User: Which surface does this 75-residue minibinder cover on its target, a TetR family transcriptional regulator from Mycobacteriales?

Target: MERPTPDRPVGRDAVRRAVLGTARRLFAARGPRASLREVAEAAGVNLGLIHRHVGNKDDLLSAVLEEGLRHGTARLGSRDDAGDALRSMLLGAAANPDFSRLLVWLSLDPGAVGRPLLDTSTRPARAVARMTDPPPASDLHLALALTVVYAWPVLSEQILDVLELAPAERDGVDSRMADLLAEIVTGSEPGSASGPGSGSGSGSGG

Starting binder: SDEEVDERAMREIRELMRELEDAAERGDKEEVVRVGERLFDVAVRALIRGTLSPEQRREAQIALETALLAVFLFA

Structure prediction before any mutation:
């Protein structure tokens, strides 16, 4: 008994894209614990096809995450400005909330117990952030910005519901949040600038 | 064993974190992206396995966040 759908144009890329799209939605909804068999069922393909085109479950989940990273960076150009970079991160994350939800799943896995990692584990992130010009106004400004990048795509609808924003008031809200984030991370006016009129922004804050 | 695989992954994560810091201190954006992409892959695969100790898991999560920062800032 077989139910083929031969009228769909099927190339290797189209099949892979369909499997990855299904997996992205399923893993985002159920977390990384969803099984390869569940993905196969939801995508309407047999397991052998997934193994042939993608690999095992870890390969599939990795491919989903790599696709999300590539999609998120496709809107980006080379940037020196921390504000512009974080603005673009937020917009990319908001455009793919399943990717953001999956990253949050990986970040929030319970059972992290023990002493906080000390300063050494954060030095590479600080070094990378400091390559921007202007750089983030401080480590806490960067931390705030990154928290918003992770949380906004996942939680914004709930938050806006609580604040009772009407659907029309939500138009462009992601762009407005991205603009606020860019201002915050660089310490720009009105709530963040402390620099006198240097013209280079507020990168001197510490 | 799961422990041995996880320890190997964590050693690689730590090496990549050092390489990333060094590249960033040199201002080498291309290397930061290259190392960041590799760090993303290793950290994600380690986290997906689900067998890391709590300390290892937090370290891998920090590495994942660092990789995302490196790639998204400069890719």
């Amino acid at each position: 008994m077989e139910r083929p759908t031969p009228d769909r144009p099927v190339g290797r890329d189209a099949v892979r894209r369909a499997v990855l799209g299904t997996a992205r939605r399923l893993f985002a909804a159920r977390g990384p614990r969803a099984s390869l068999r569940e993905v196969a069922e939801a995508a309407g393909v047999n397991l052998g096809l997934i193994h042939r085109h993608v690999g095992n479950k870890d390969d599939l989940l990795s491919a989903v995450l790599e696709e999300g990273l590539r999609h998120g960076t496709a809107r980006l150009g080379s940037r020196d400005d921390a504000g512009d970079a974080l603005r673009s991160m937020l917009l990319g994350a908001a455009a793919n909330p399943d990717f953001s939800r999956l990253l949050v799943w990986l970040s929030l896995d319970p059972g992290a117990v023990g002493r906080p990692l000390l300063d050494t584990s954060t030095r590479p992130a600080r070094a990378v952030a400091r390559m921007t010009d202007p750089p983030p106004a401080s480590d806490l400004h960067l931390a705030l910005a990154l928290t918003v990048v992770y949380a906004w795509p996942v939680l914004s609808e709930q938050i806006l519901d609580v604040l009772e924003l009407a659907p029309a008031e939500r138009d462009g809200v992601d762009s407005r949040m991205a603009d606020l984030l860019a201002e915050i991370v660089t310490g720009s006016e009105p709530g963040s600038a402390s620099g006198p009129g240097s013209g280079s922004g507020s990168g001197s804050g510490g | 064993s799961d422990e041995e695989v996880d320890e190997r992954a964590m050693r690689e994560i730590r090496e990549l974190m050092r390489e990333l810091e060094d590249a960033a201190e040199r201002g080498d954006k291309e290397e930061v992206v290259r190392v960041g992409e590799r760090l993303f892959d290793v950290a994600v695969r380690a986290l997906i396995r689900g067998t890391l100790s709590p300390e290892q898991r937090r370290e891998a999560q920090i590495a994942l966040e660092t990789a995302l920062l490196a790639v998204f800032l400069f890719a």

Advisor: Its three helices cover a mostly helical, hydrophobic surface that includes target Leu65, Leu103, Pro124 and Val128, bordered by charged residues. All structures and binding outcomes here are computed, and none rests on a measurement.

User: With that design as the baseline, what do leucine 20 to asparagine and glycine 27 to methionine do?

Advisor: Predicted binding is greatly reduced, and no reliable pose emerges. Binder Leu20, in helix 1, rests against target Val128, while the binder's loop residue Gly27 grazes target Met131. A polar amide may suit that greasy contact poorly, but either substitution could be responsible.

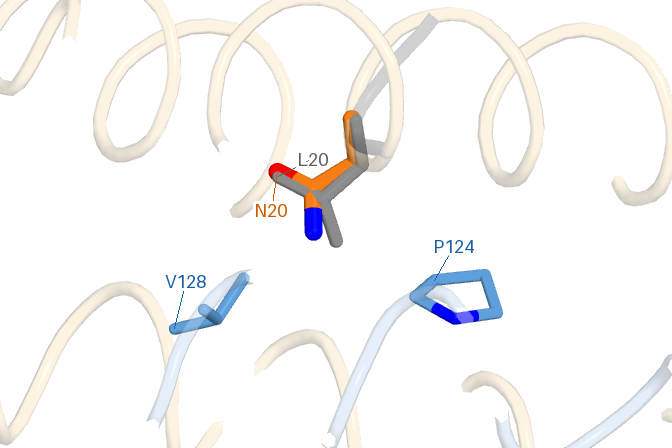
Leucine 20 to asparagine is overlaid on the baseline pose, old side chain gray and new orange, with target Pro124 and Val128 blue. Each close-up shows one of several predicted models, with close polar atoms joined by dashes; the discussion ignores those that don't recur across predictions.

User: And isoleucine 62 to asparagine?

Advisor: This is expected to reduce affinity sharply. The helix 3 isoleucine meets target Leu117 and Ser121, whereas the variant cannot be placed with confidence. Asparagine probably covers that leucine poorly.

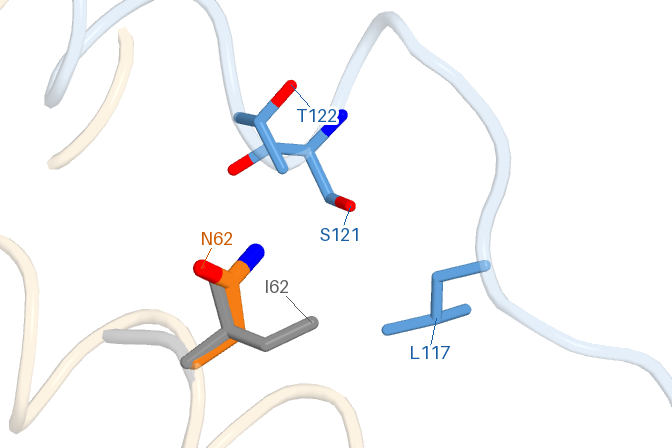
Isoleucine 62 to asparagine is overlaid on the baseline pose beside target Leu117 and Ser121.

User: What about alanine 70 to glutamine?

Advisor: Predicted binding falls steeply, leaving the pose uncertain. This helix 3 alanine lies against target Val128, where a long polar side chain may have no room.

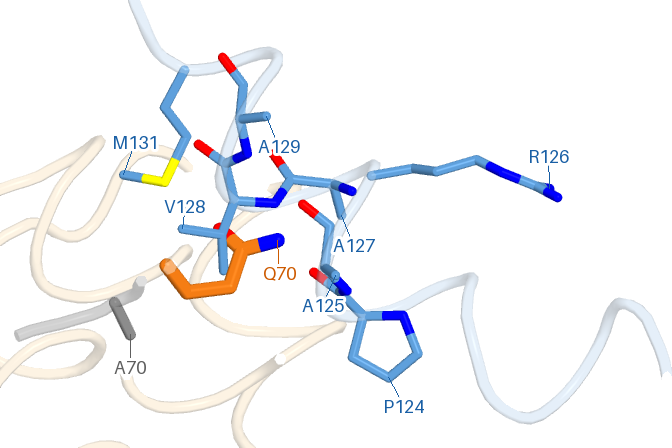
Alanine 70 to glutamine is superimposed on the baseline pose near target Ala125 and Val128.

User: Leucine 69 to phenylalanine?

Advisor: Predicted binding is essentially unchanged, so the baseline stays. From helix 3, the ring keeps leucine's contacts with target Val128 and Leu142 and trades Ala125 for Met89 and Ala129. The pocket seems to accept extra bulk without rewarding it.

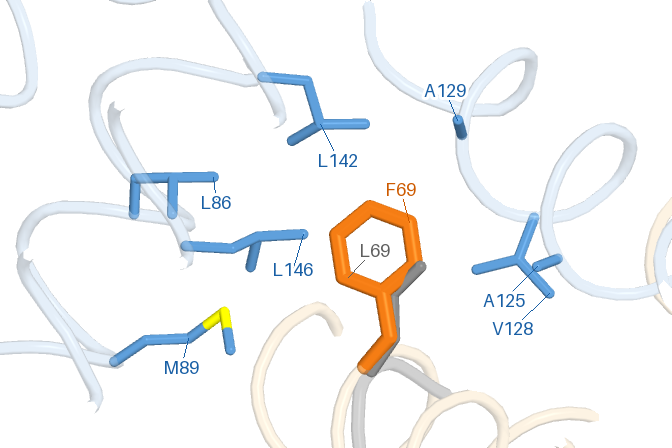
Leucine 69 to phenylalanine appears among target Met89, Val128, Ala129 and Leu142.

User: Glycine 27 to glutamate with leucine 69 to methionine?

Advisor: The pair is expected to reduce affinity greatly. Without a trustworthy pose, the fate of glycine's light touch on target Met131 and leucine's hydrophobic contacts is unknown. Both designs that replace binder Gly27 fare badly, so the loop may need glycine's flexibility, though neither isolates it.

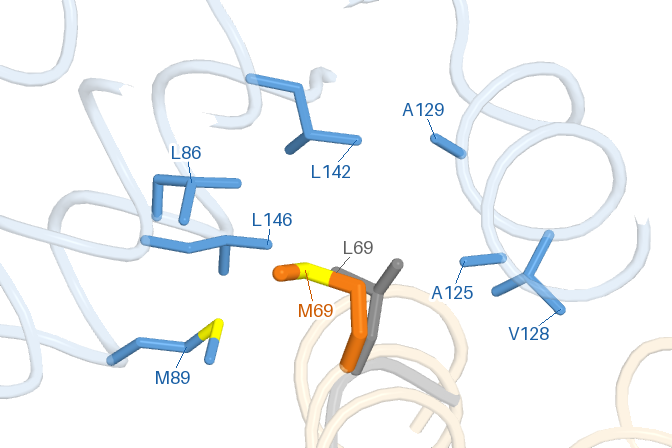
Leucine 69 to methionine is overlaid on the baseline pose near target Ala125, Val128 and Leu142.

User: How does methionine 17 to histidine fare?

Advisor: Predicted binding is much reduced, with no dependable placement. The helix 1 methionine leans on target Pro124, and a stiffer, more polar ring may fit there less well.

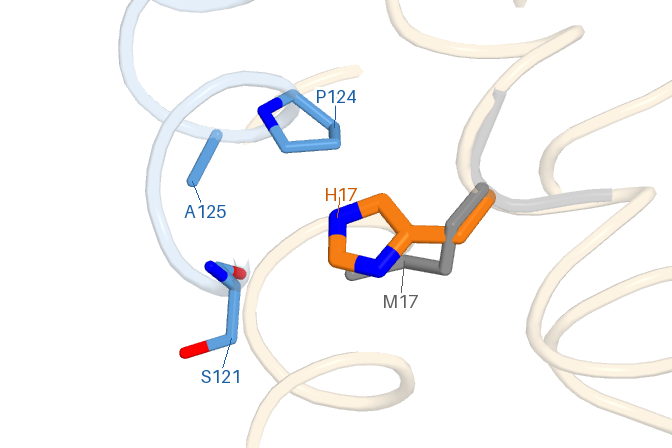
Methionine 17 to histidine is superimposed on the baseline pose beside target Ser121 and Pro124.

User: Arginine 58 to tyrosine?

Advisor: This is expected to enhance affinity, and the design becomes the baseline. The helix 3 position shifts its contact from target Leu117 to Arg115. Replacing a positive charge with an aromatic ring plausibly suits that arginine. Binder Glu65 also gains a hydrogen bond to target Tyr150.

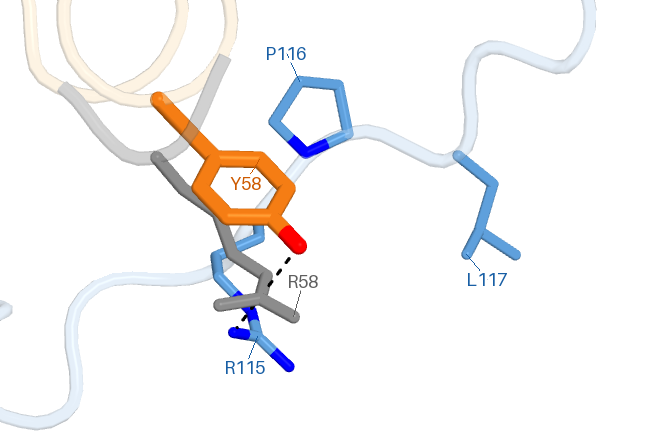
Arginine 58 to tyrosine is shown with target Arg115, Pro116 and Leu117.

User: Leucine 64 to methionine?

Advisor: Predicted binding is about the same, and leucine stays. Either side chain reaches target Leu106 from helix 3, apparently supplying similar hydrophobic cover.

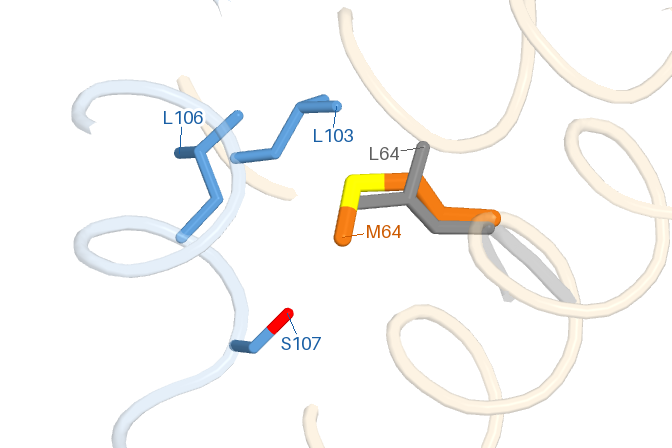
Leucine 64 to methionine appears beside target Leu103, Leu106 and Ser107.

User: And leucine 68 to methionine?

Advisor: Here predicted binding is reduced. Both residues touch target Leu103 from helix 3, so the contacts do not explain the loss.

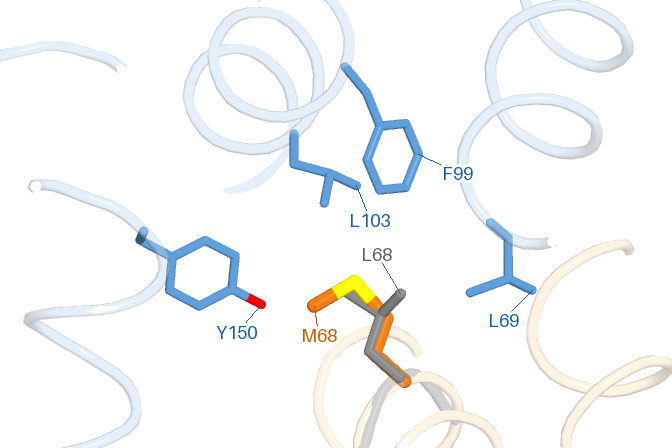
Leucine 68 to methionine is shown near target Phe99 and Leu103.

User: What does phenylalanine 72 to glycine do?

Advisor: Predicted binding is improved, and glycine joins Tyr58 in the baseline. The ring, late in helix 3, contacts target Leu69, Gly72, Thr73, Met89 and Phe99, while glycine only brushes target Ala85 and Met89. Losing those contacts does not explain a gain. Removing bulk may let the helix settle differently, since binder Leu73 regains a contact with target Val128.

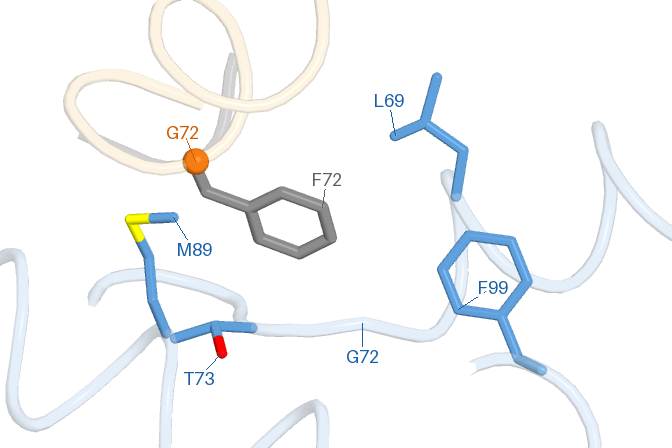
Phenylalanine 72 to glycine appears with target Leu69, Thr73, Met89 and Phe99.

User: Aspartate 41 to arginine together with glutamate 65 to asparagine?

Advisor: Predicted binding barely moves, and neither substitution is kept. In helix 2, arginine rests against target Glu66, where aspartate brings a like charge close. In helix 3, asparagine hydrogen bonds to target Tyr150, which glutamate now only skims. Both look favorable, so the contacts leave the outcome unexplained.

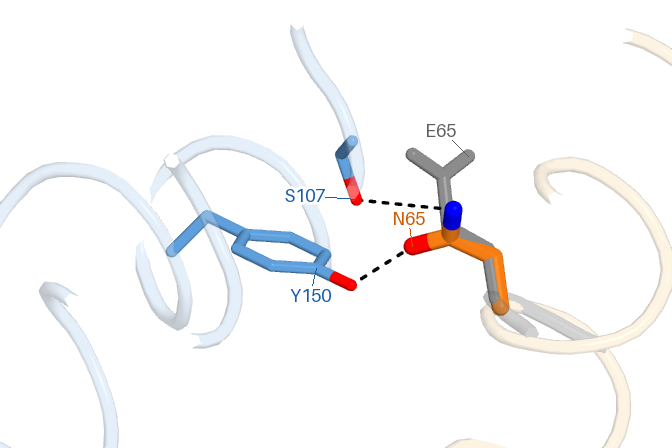
Glutamate 65 to asparagine is shown with target Ser107 and Tyr150.

User: Glutamate 21 to aspartate?

Advisor: Expected affinity is roughly unchanged, and the baseline holds. The shorter helix 1 acid keeps target Pro124 and exchanges Arg123 for Thr122, suggesting some latitude in length.

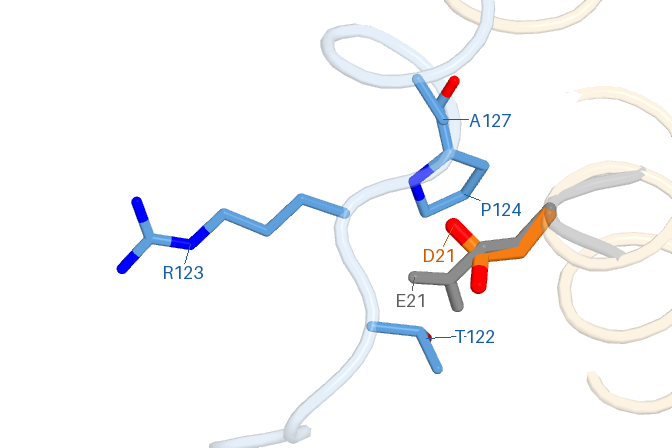
Glutamate 21 to aspartate appears beside target Thr122, Arg123 and Pro124.

User: Leucine 47 to isoleucine plus isoleucine 48 to valine?

Advisor: Together they are expected to enhance affinity, and both enter the baseline. In helix 2, position 47 grazes target Leu106 either way, while valine keeps target Asp58 and Leu61 but releases Ser62. Binder Tyr58 gains target Val113, and binder Gln61 trades its hydrogen bonds with the target backbone for the Ser107 side chain. The binder may seat better, but neither substitution can take sole credit.

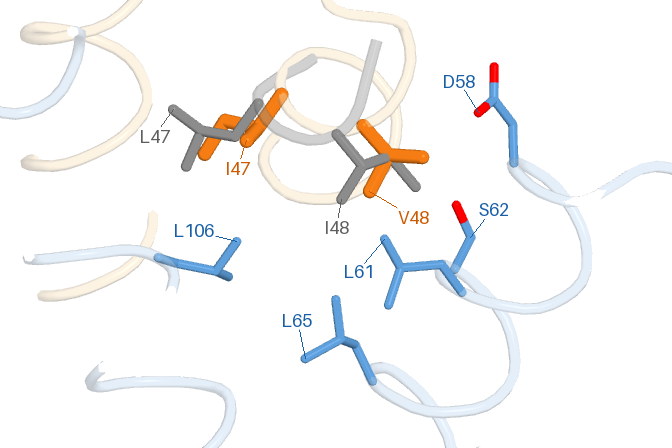
Leucine 47 to isoleucine and isoleucine 48 to valine are shown with target Asp58, Leu61, Ser62 and Leu106.

User: Glutamate 25 to arginine with aspartate 41 to glutamate?

Advisor: Predicted binding drops sharply, and the pose is unreliable. Binder Glu25, in helix 1, lightly touches target Ala127, and binder Asp41 adjoins target Glu66. A longer acid might increase repulsion there, although the arginine could equally matter.

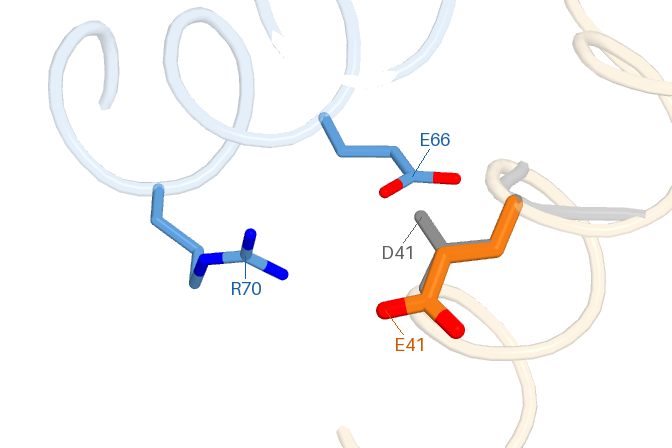
Aspartate 41 to glutamate is overlaid on the baseline pose near target Glu66 and Arg70.

User: Glutamate 21 to lysine?

Advisor: A large reduction in affinity is expected, with no convincing pose. Glutamate lies along target Thr122, Arg123 and Pro124. Since aspartate is tolerated, repulsion between lysine and that arginine is a plausible cause.

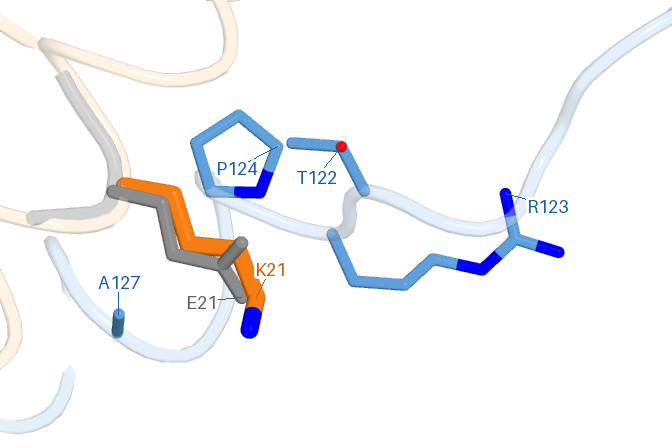
Glutamate 21 to lysine is superimposed on the baseline pose beside target Thr122, Arg123 and Pro124.

User: Arginine 57 to methionine?

Advisor: Predicted binding is greatly reduced, and placement becomes doubtful. This helix 3 arginine forms a salt bridge with target Asp109 and a hydrogen bond to the backbone of target Leu106. Methionine's side chain can supply neither, which probably explains the loss.

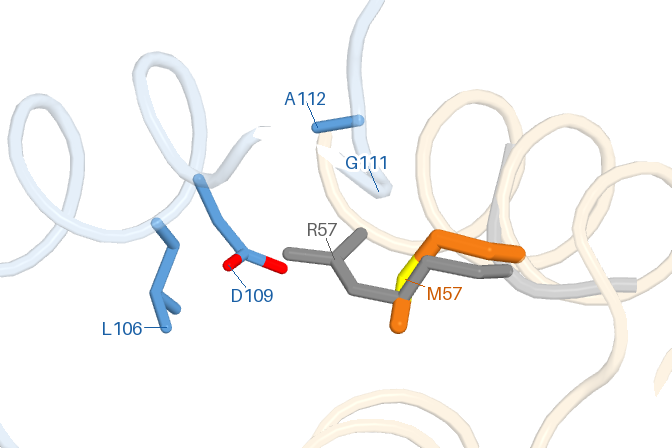
Arginine 57 to methionine is overlaid on the baseline pose near target Leu106 and Asp109.

User: Which design is best overall?

Advisor: The one combining arginine 58 to tyrosine, phenylalanine 72 to glycine, leucine 47 to isoleucine and isoleucine 48 to valine. Its predicted binding is greatly improved over the start, and its interface is modelled with confidence.

Final binder: SDEEVDERAMREIRELMRELEDAAERGDKEEVVRVGERLFDVAVRAIVRGTLSPEQRYEAQIALETALLAVGLFA

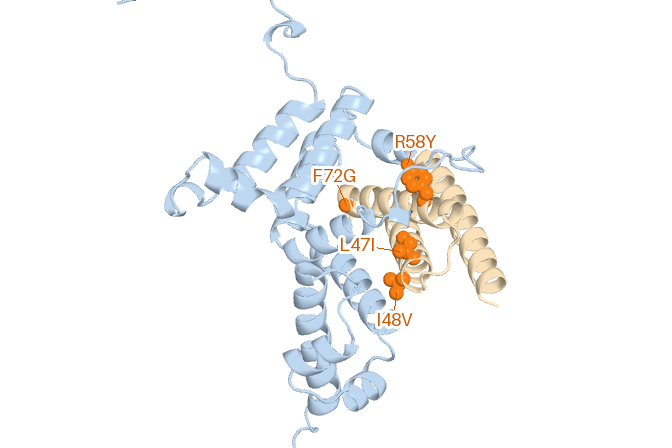
The final complex shows the target pale blue, the binder pale orange and the substituted side chains as orange spheres.

User: What does this target want from a binder?

Advisor: The predictions favor hydrophobic binder residues against target Leu117, Pro124 and Val128: Ile62, Met17, a small Ala70 and probably Leu20. Binder position 68 prefers leucine to methionine, while 64 tolerates methionine and 69 phenylalanine. More bulk is not always better, since glycine is favored over phenylalanine at 72, and Ile47 with Val48 over the original pair.

Around that core, they favor binder Arg57 facing target Asp109, tyrosine at 58 beside target Arg115, and an acid at 21 near target Arg123. They disfavor polar replacements at binder positions 17, 62 and 70, a positive charge at 21, losing arginine at 57 and, less certainly, replacing Gly27.